The target is a bacterial Fic family protein.

Target sequence: MLEQTEHILDKISITADEEETAFKYMKKLLSVMKYGVPYTASAIMQKLNLKSKETFRKHYMTPAIALGIVEMTVHDQPTSRNQRYVRK

Starting binder: SVEEAERAAREAFRPLRKVVLYTRREEREGRATPALREQLRRIREGLSRELRRLFRALDRAEQ

Backbone model:
Amino acid sequence: MLEQTEHILDKISITADEEETAFKYMKKLLSVMKYGVPYTASAIMQKLNLKSKETFRKHYMTPAIALGIVEMTVHDQPTSRNQRYVRK
Amino acid sequence: SVEEAERAAREAFRPLRKVVLYTRREEREGRATPALREQLRRIREGLSRELRRLFRALDRAEQ
Repeated sequence: MLEQTEHILDKISITADEEETAFKYMKKLLSVMKYGVPYTASAIMQKLNLKSKETFRKHYMTPAIALGIVEMTVHDQPTSRNQRYVRK
Repeated sequence: SVEEAERAAREAFRPLRKVVLYTRREEREGRATPALREQLRRIREGLSRELRRLFRALDRAEQ
């Protein structure tokens, strides 16, 4: 499992193109979020014109939270109906 | 300028993704140290600073 994680990290090669794609997703997400304003997932998805929650979480929100750029207001219930996202 | 701010944000972003993935691995395996956590905090703060500069520059360019 640890070695597979290492191989996945190696396969998620951080070429210039892949870094650019990830940066563009991050920049686009942040362009629709104002600092200090809590948003629902639906509100952000509407602004991004996204219909898939999987795409939203996988390409936009999960990476942004991992990077510390966005924070969830309800930390222990990811599926909370009261969940909001705040740009740090 | 917007180009200068964007370049700075990209440079701050470039190492962060790898460091975050590495840090997550070390935490899961119980090998995370205070020094590693502090390094990650500093890199995240640097990225946040450059992103704030970028979006301020973008806002000014709209005027």

All structures here are computed, and every effect on binding is a prediction rather than a measurement.

Problem: Would a binder carrying L16H and R17D be expected to bind less well than the starting design?

Solution: Yes, weaker binding is predicted. In the binder's first helix, L16 rests on target L67 and R17 on target I14. The mutant cannot be placed reliably, but polar histidine and short, charged aspartate plausibly suit these hydrophobic partners poorly. The starting design remains the incumbent.

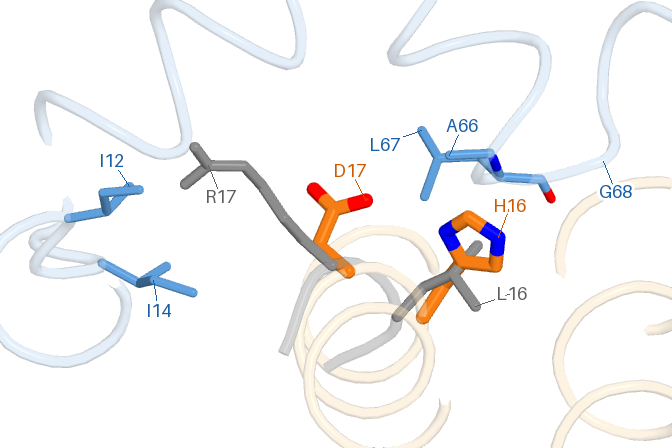
R17D and L16H are overlaid on the earlier pose near target I12, I14 and L67, with old side chains gray, new ones orange and target residues blue. Only one of the repeated predictions is pictured each time, with dashes for its possible hydrogen bonds; some don't hold up in repeat predictions, and the text doesn't count them.

Problem: Would the binder be predicted to bind better or worse after R44M and L47D?

Solution: Far better, by prediction. In the second helix, binder R44 hydrogen-bonds to the backbone of target A66 and L67; methionine gives up that bonding but still lies against L67. Binder position 47 moves from target I69 to L2 as the pose shifts. Binder P15 now meets target M1 and L9, and binder R25 bonds to the backbone of target K11, while binder L51 leaves target M26 and L30, and binder R52 leaves target Y35.

The gain may come from this new seating against the target's N-terminal region, though neither substitution can be credited alone. Both are carried forward in the new incumbent.

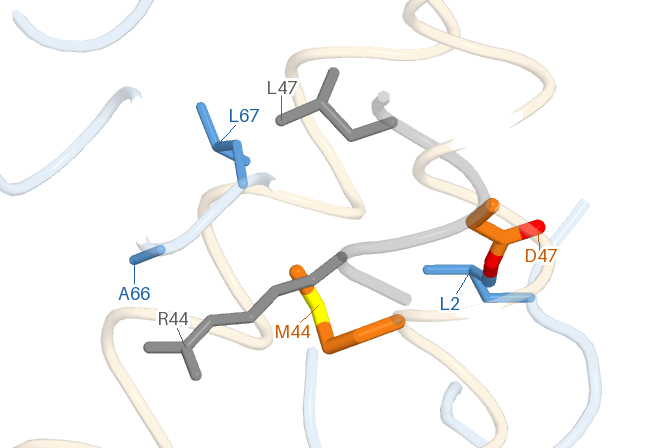
R44M and L47D appear with target L2, A66 and L67, the old binder overlaid on the new pose.

Problem: Is any binding penalty expected from Y22F and Q39R?

Solution: Yes, a large one is expected, so the incumbent stays. Binder Y22 lies across target I8, K11 and I12, while binder Q39 only grazes target Q4. The mutant removes a hydroxyl and adds a long, positive side chain. Without a dependable pose, the contacts cannot tell which matters.

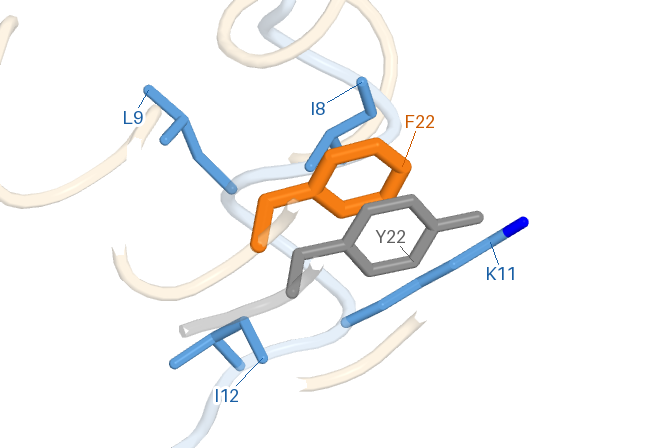
Y22F is superimposed on the earlier pose beside target I8, L9, K11 and I12.

Problem: Does the mutant with L16W and R24E enhance predicted binding?

Solution: No, it reduces predicted binding and is dropped. Tryptophan extends position 16 beyond target L67 to M26, P63 and A66. However, glutamate loses the hydrogen bond that binder R24 donates to the backbone of target T62, and binder P15 and I43 lose contacts at the target's N-terminus. Broader packing in one place apparently fails to repay the losses elsewhere.

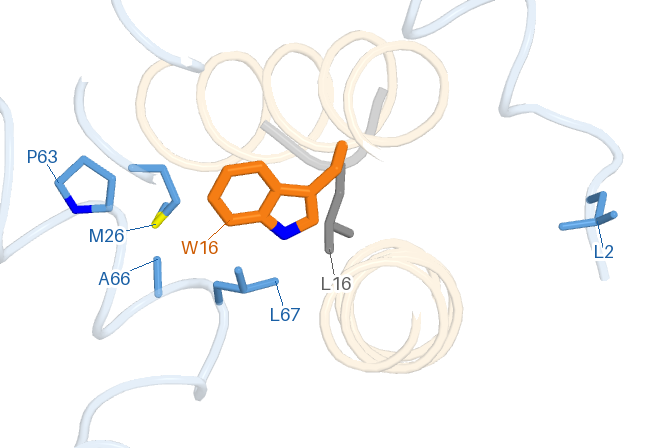
L16W is shown among target L2, M26, P63, A66 and L67.

Problem: Would the mutant with F13Y and L40V be expected to bind less well than the incumbent?

Solution: Yes, much weaker binding is expected, and neither substitution is kept. Binder F13 sits among target A22, F23, M26 and L67, whereas binder L40 just brushes target I8. Burying a hydroxyl in that nonpolar patch could be costly, but the mutant's placement is uncertain and L40V may contribute.

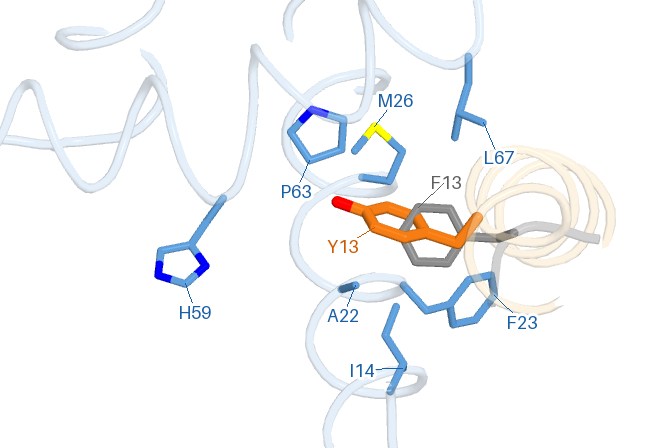
F13Y is shown with target residues including A22, F23, M26 and L67.

Problem: Is the binder predicted to bind better or worse after E6V and F13M?

Solution: Far worse, the prediction says, so the incumbent stands. Binder E6 touches target F23 and forms a salt bridge with K27, despite the like charge of target E20 nearby. Valine cannot make that bridge, and methionine replaces the flat ring of binder F13 with a flexible chain. Either could hurt, and no trustworthy pose emerges to distinguish them.

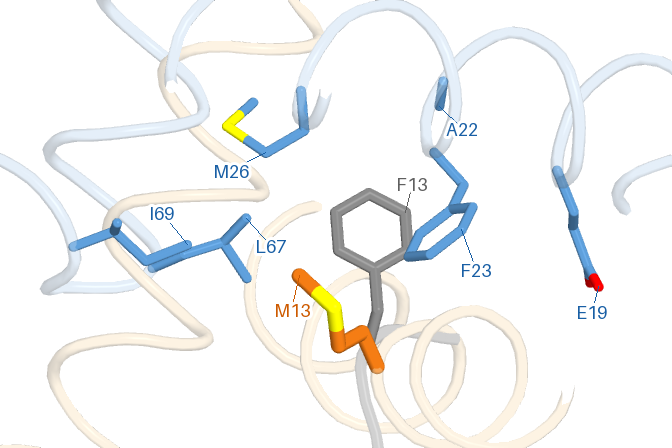
F13M is laid over the earlier pose, near target A22, F23, M26 and L67.

Problem: Any predicted binding penalty from E11L and R25E?

Solution: Yes, a heavy predicted penalty, and the pair is discarded. Binder E11 has no lasting target contact, but binder R25 hydrogen-bonds to the backbone of target K11. Glutamate cannot donate such a bond, making R25E the likelier cause, although it is not tested alone and the mutant's pose is unresolved.

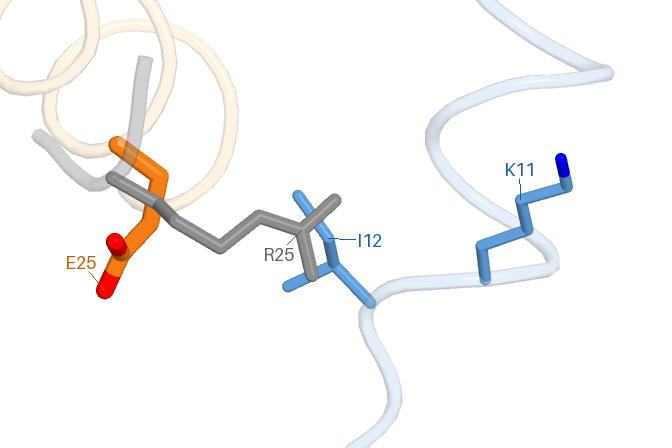
R25E is shown beside target K11 and I12.

Problem: Does combining R10L with L21I enhance modelled binding?

Solution: No, modelled binding falls sharply, leaving the incumbent in place. Leucine at position 10 still touches target F23 but forfeits the salt bridge to target E20. Isoleucine at 21 keeps target I14 while trading I12 for E18 and A22. Binder K18 also loses its bridge to target E19, and binder R25 its bond to target K11. Lost polar pairing may explain the decline.

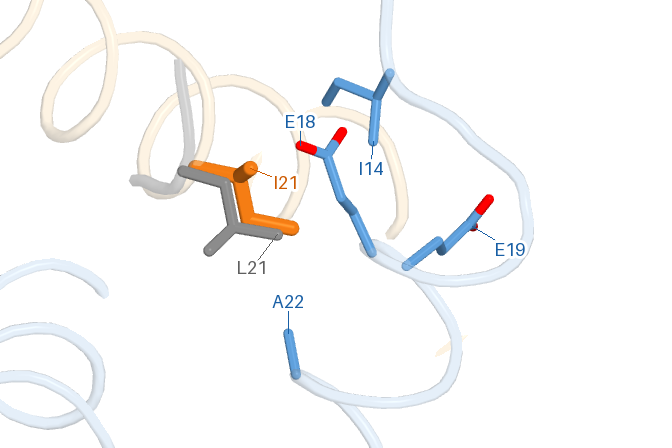
L21I appears with target I14, E18, E19 and A22, the old binder superimposed on the new pose.

Problem: Would the mutant with L16V and F55L be expected to bind less well than the incumbent?

Solution: No, comparable binding is predicted. Valine still reaches target L67, and leucine at 55 retains target M26, L30 and I69 while losing F23. Smaller hydrophobic side chains seem adequate at both sites. The bridge from binder K18 to target E19 disappears here too, suggesting that it is dispensable. The incumbent is retained.

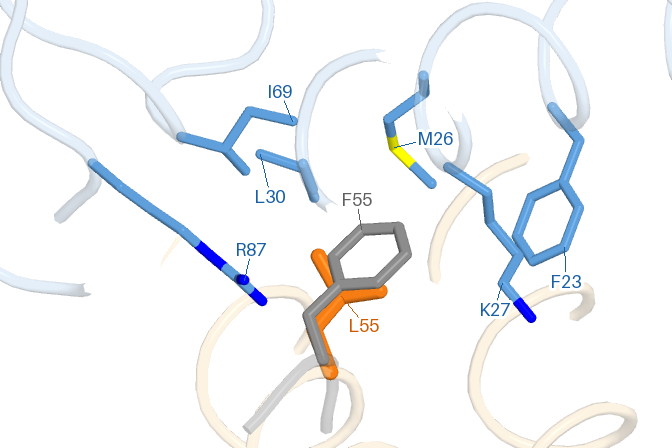
F55L is shown with target F23, M26, K27, L30, I69 and R87.

Problem: Would binding be expected to get better or worse after R10V and Y22W?

Solution: Much worse binding is expected, and neither is adopted. Valine cannot reproduce the salt bridge between binder R10 and target E20, and tryptophan may be too bulky against target I8, K11 and I12. No reliable pose supports either explanation, though both mutants that remove R10 fare badly.

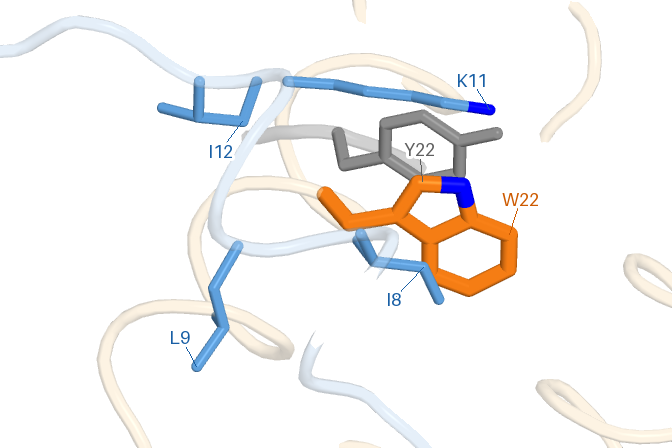
Y22W is overlaid on the earlier pose next to target I8, L9, K11 and I12.

Problem: Any computed binding penalty from L16A and L54A?

Solution: None; the computed effect is a bonus, and this mutant becomes the incumbent. Alanine at 16 only skims target L67, and position 54 has no persistent target contact before or after. Elsewhere, binder Q39 gains a hydrogen bond to target Q4 and binder L51 reaches target L67, while contacts with target M1, L2 and E19 are lost.

Less bulk at 16 might let the helices settle differently, consistent with the poorer histidine and tryptophan mutants and the neutral valine one. Each includes another substitution, however, so L54A may share the credit.

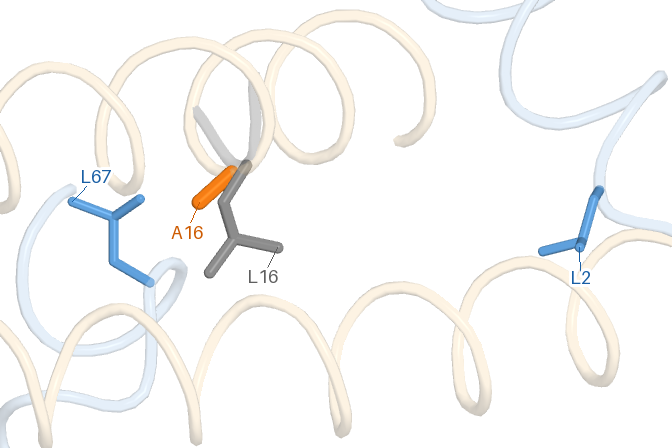
L16A is shown near target L2 and L67.

Problem: Does the mutant with A8R and F55L enhance predicted binding?

Solution: No, predicted binding is essentially unaltered, so neither is taken up. Position 8 makes no regular target contact as either residue. Leucine at 55 keeps target L30 and I69 and exchanges F23 for M26, again suggesting that a ring is optional. Binder R56 gains a bond to the backbone of target K88, perhaps offsetting the lost bridge from binder E6 to target K27.

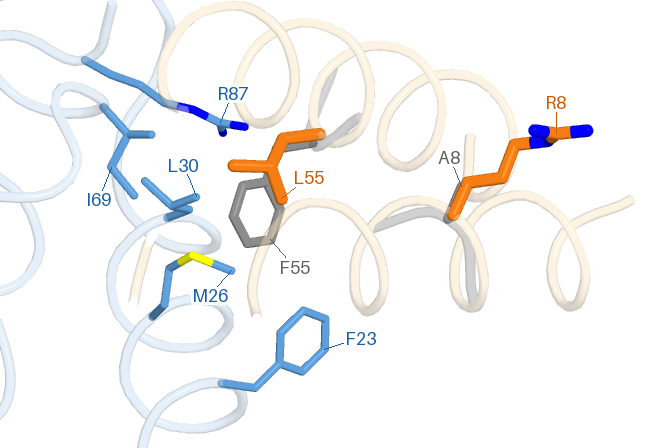
F55L and A8R are shown with target F23, M26, L30, I69 and R87.

Problem: Would R17L and Y22F be expected to weaken binding relative to the incumbent?

Solution: No, similar binding is expected, and the incumbent holds. Position 17 switches from target A22 to I14, a suitable partner for leucine. Phenylalanine preserves the packing on target I8, K11 and I12, so the tyrosine hydroxyl appears unnecessary. This casts suspicion on Q39R in the earlier Y22F mutant, although the backgrounds differ.

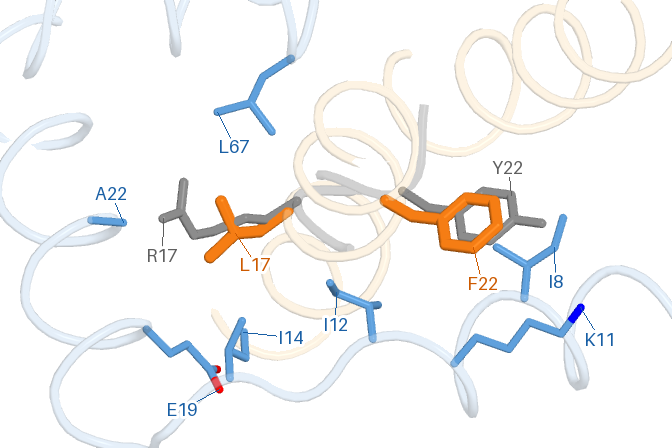
Y22F and R17L appear with target residues including I8, K11, I12, I14 and A22.

Problem: Would the binder be predicted to bind better or worse after R17L and R56Y?

Solution: Neither; the prediction is about level, and the incumbent continues. Leucine touches target I14 and A22. Tyrosine at 56 still leans on target Y35, but the hydrogen bonds to Y35 from binder positions 56 and 59 disappear. Either they contribute little or the leucine's packing compensates.

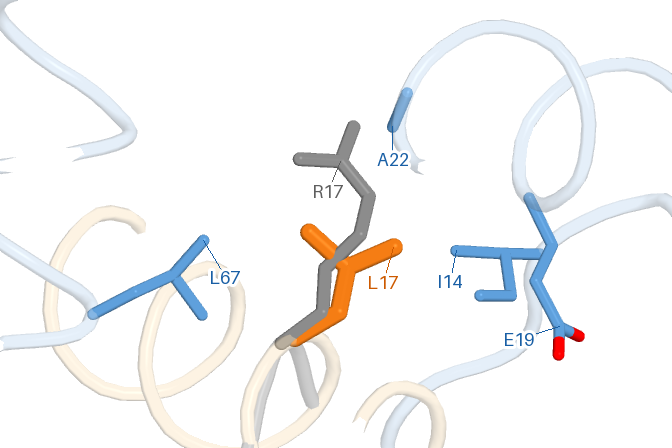
R17L is shown with target I14, E19, A22 and L67.

Problem: Is any binding penalty expected from F13L and R52Q?

Solution: None is expected, and no bonus either, so nothing is carried forward. Leucine keeps target A22, F23 and L67 but misses M26. Glutamine preserves the bond to the backbone of target G68 and the packing on I69 and K88, while removing a positive charge near K88. Other contacts rearrange, with binder V19 and Y22 reaching target L9 and binder A9 leaving target F23. Position 13 can apparently do without a ring, at least in this pairing.

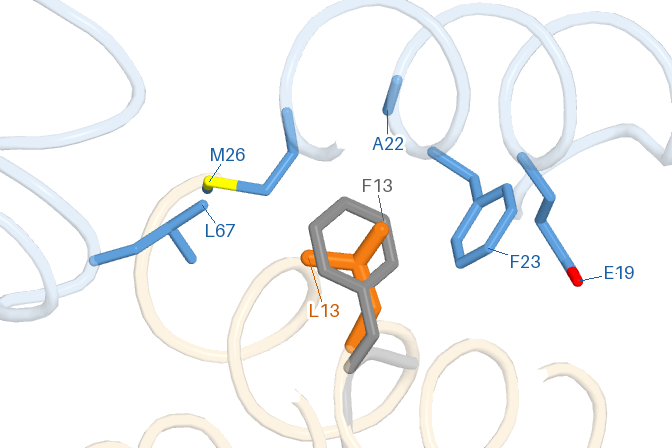
F13L is shown amid target E19, A22, F23, M26 and L67.

Problem: Does the mutant with L21M and E62D enhance modelled binding?

Solution: No, modelled binding is much the same, and the incumbent is unchanged. Methionine keeps target I12 and adds I14. The shorter aspartate loses the salt bridge from binder E62 to target K27, and binder F55 slips off target I69. These changes may be minor, or they may cancel.

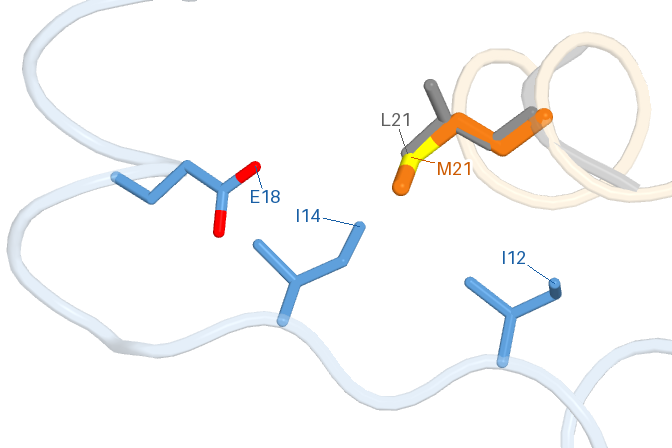
L21M is shown beside target I12, I14 and E18.

The best design overall carries L16A, R44M, L47D and L54A, and is predicted to bind far better than the start, in a confidently modelled pose.

Final binder: SVEEAERAAREAFRPARKVVLYTRREEREGRATPALREQLRRIMEGDSRELRRAFRALDRAEQ

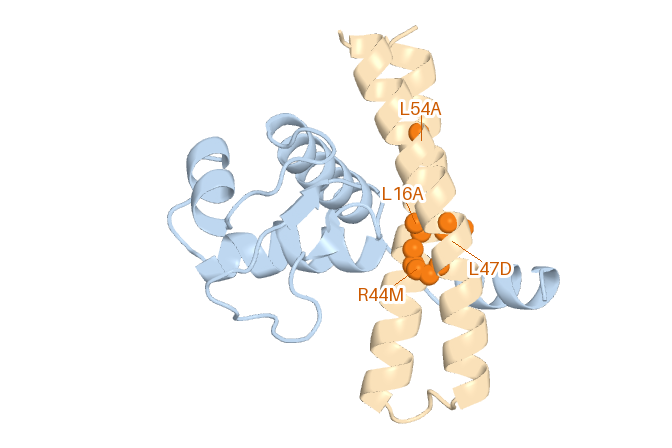
The final complex is shown with the target pale blue, the binder pale orange and the side chains that differ from the start as orange spheres.

The predictions favor a binder that covers the target's hydrophobic surface at A22, F23, M26, L30, L67 and I69 with nonpolar side chains, here binder F13, V20, M44, L51 and F55. Binder L21 and Y22 extend that cover toward target I8 and I12. Leucine appears acceptable at binder positions 13, 17 and 55, methionine at 21 and phenylalanine at 22. The gains come in pairs: binder M44 with D47, and A16 with A54.

Around this core, the predictions favor keeping binder R10 opposite target E20 and binder R25 at the backbone of target K11, and perhaps binder Q39 beside target Q4. Individual salt bridges to target K27 and hydrogen bonds to target Y35 seem more negotiable. The predictions disfavor binders with histidine or tryptophan at 16, tyrosine or methionine at 13, tryptophan at 22, or an acidic residue replacing arginine at 17, 24 or 25, though each warning rests on a double substitution.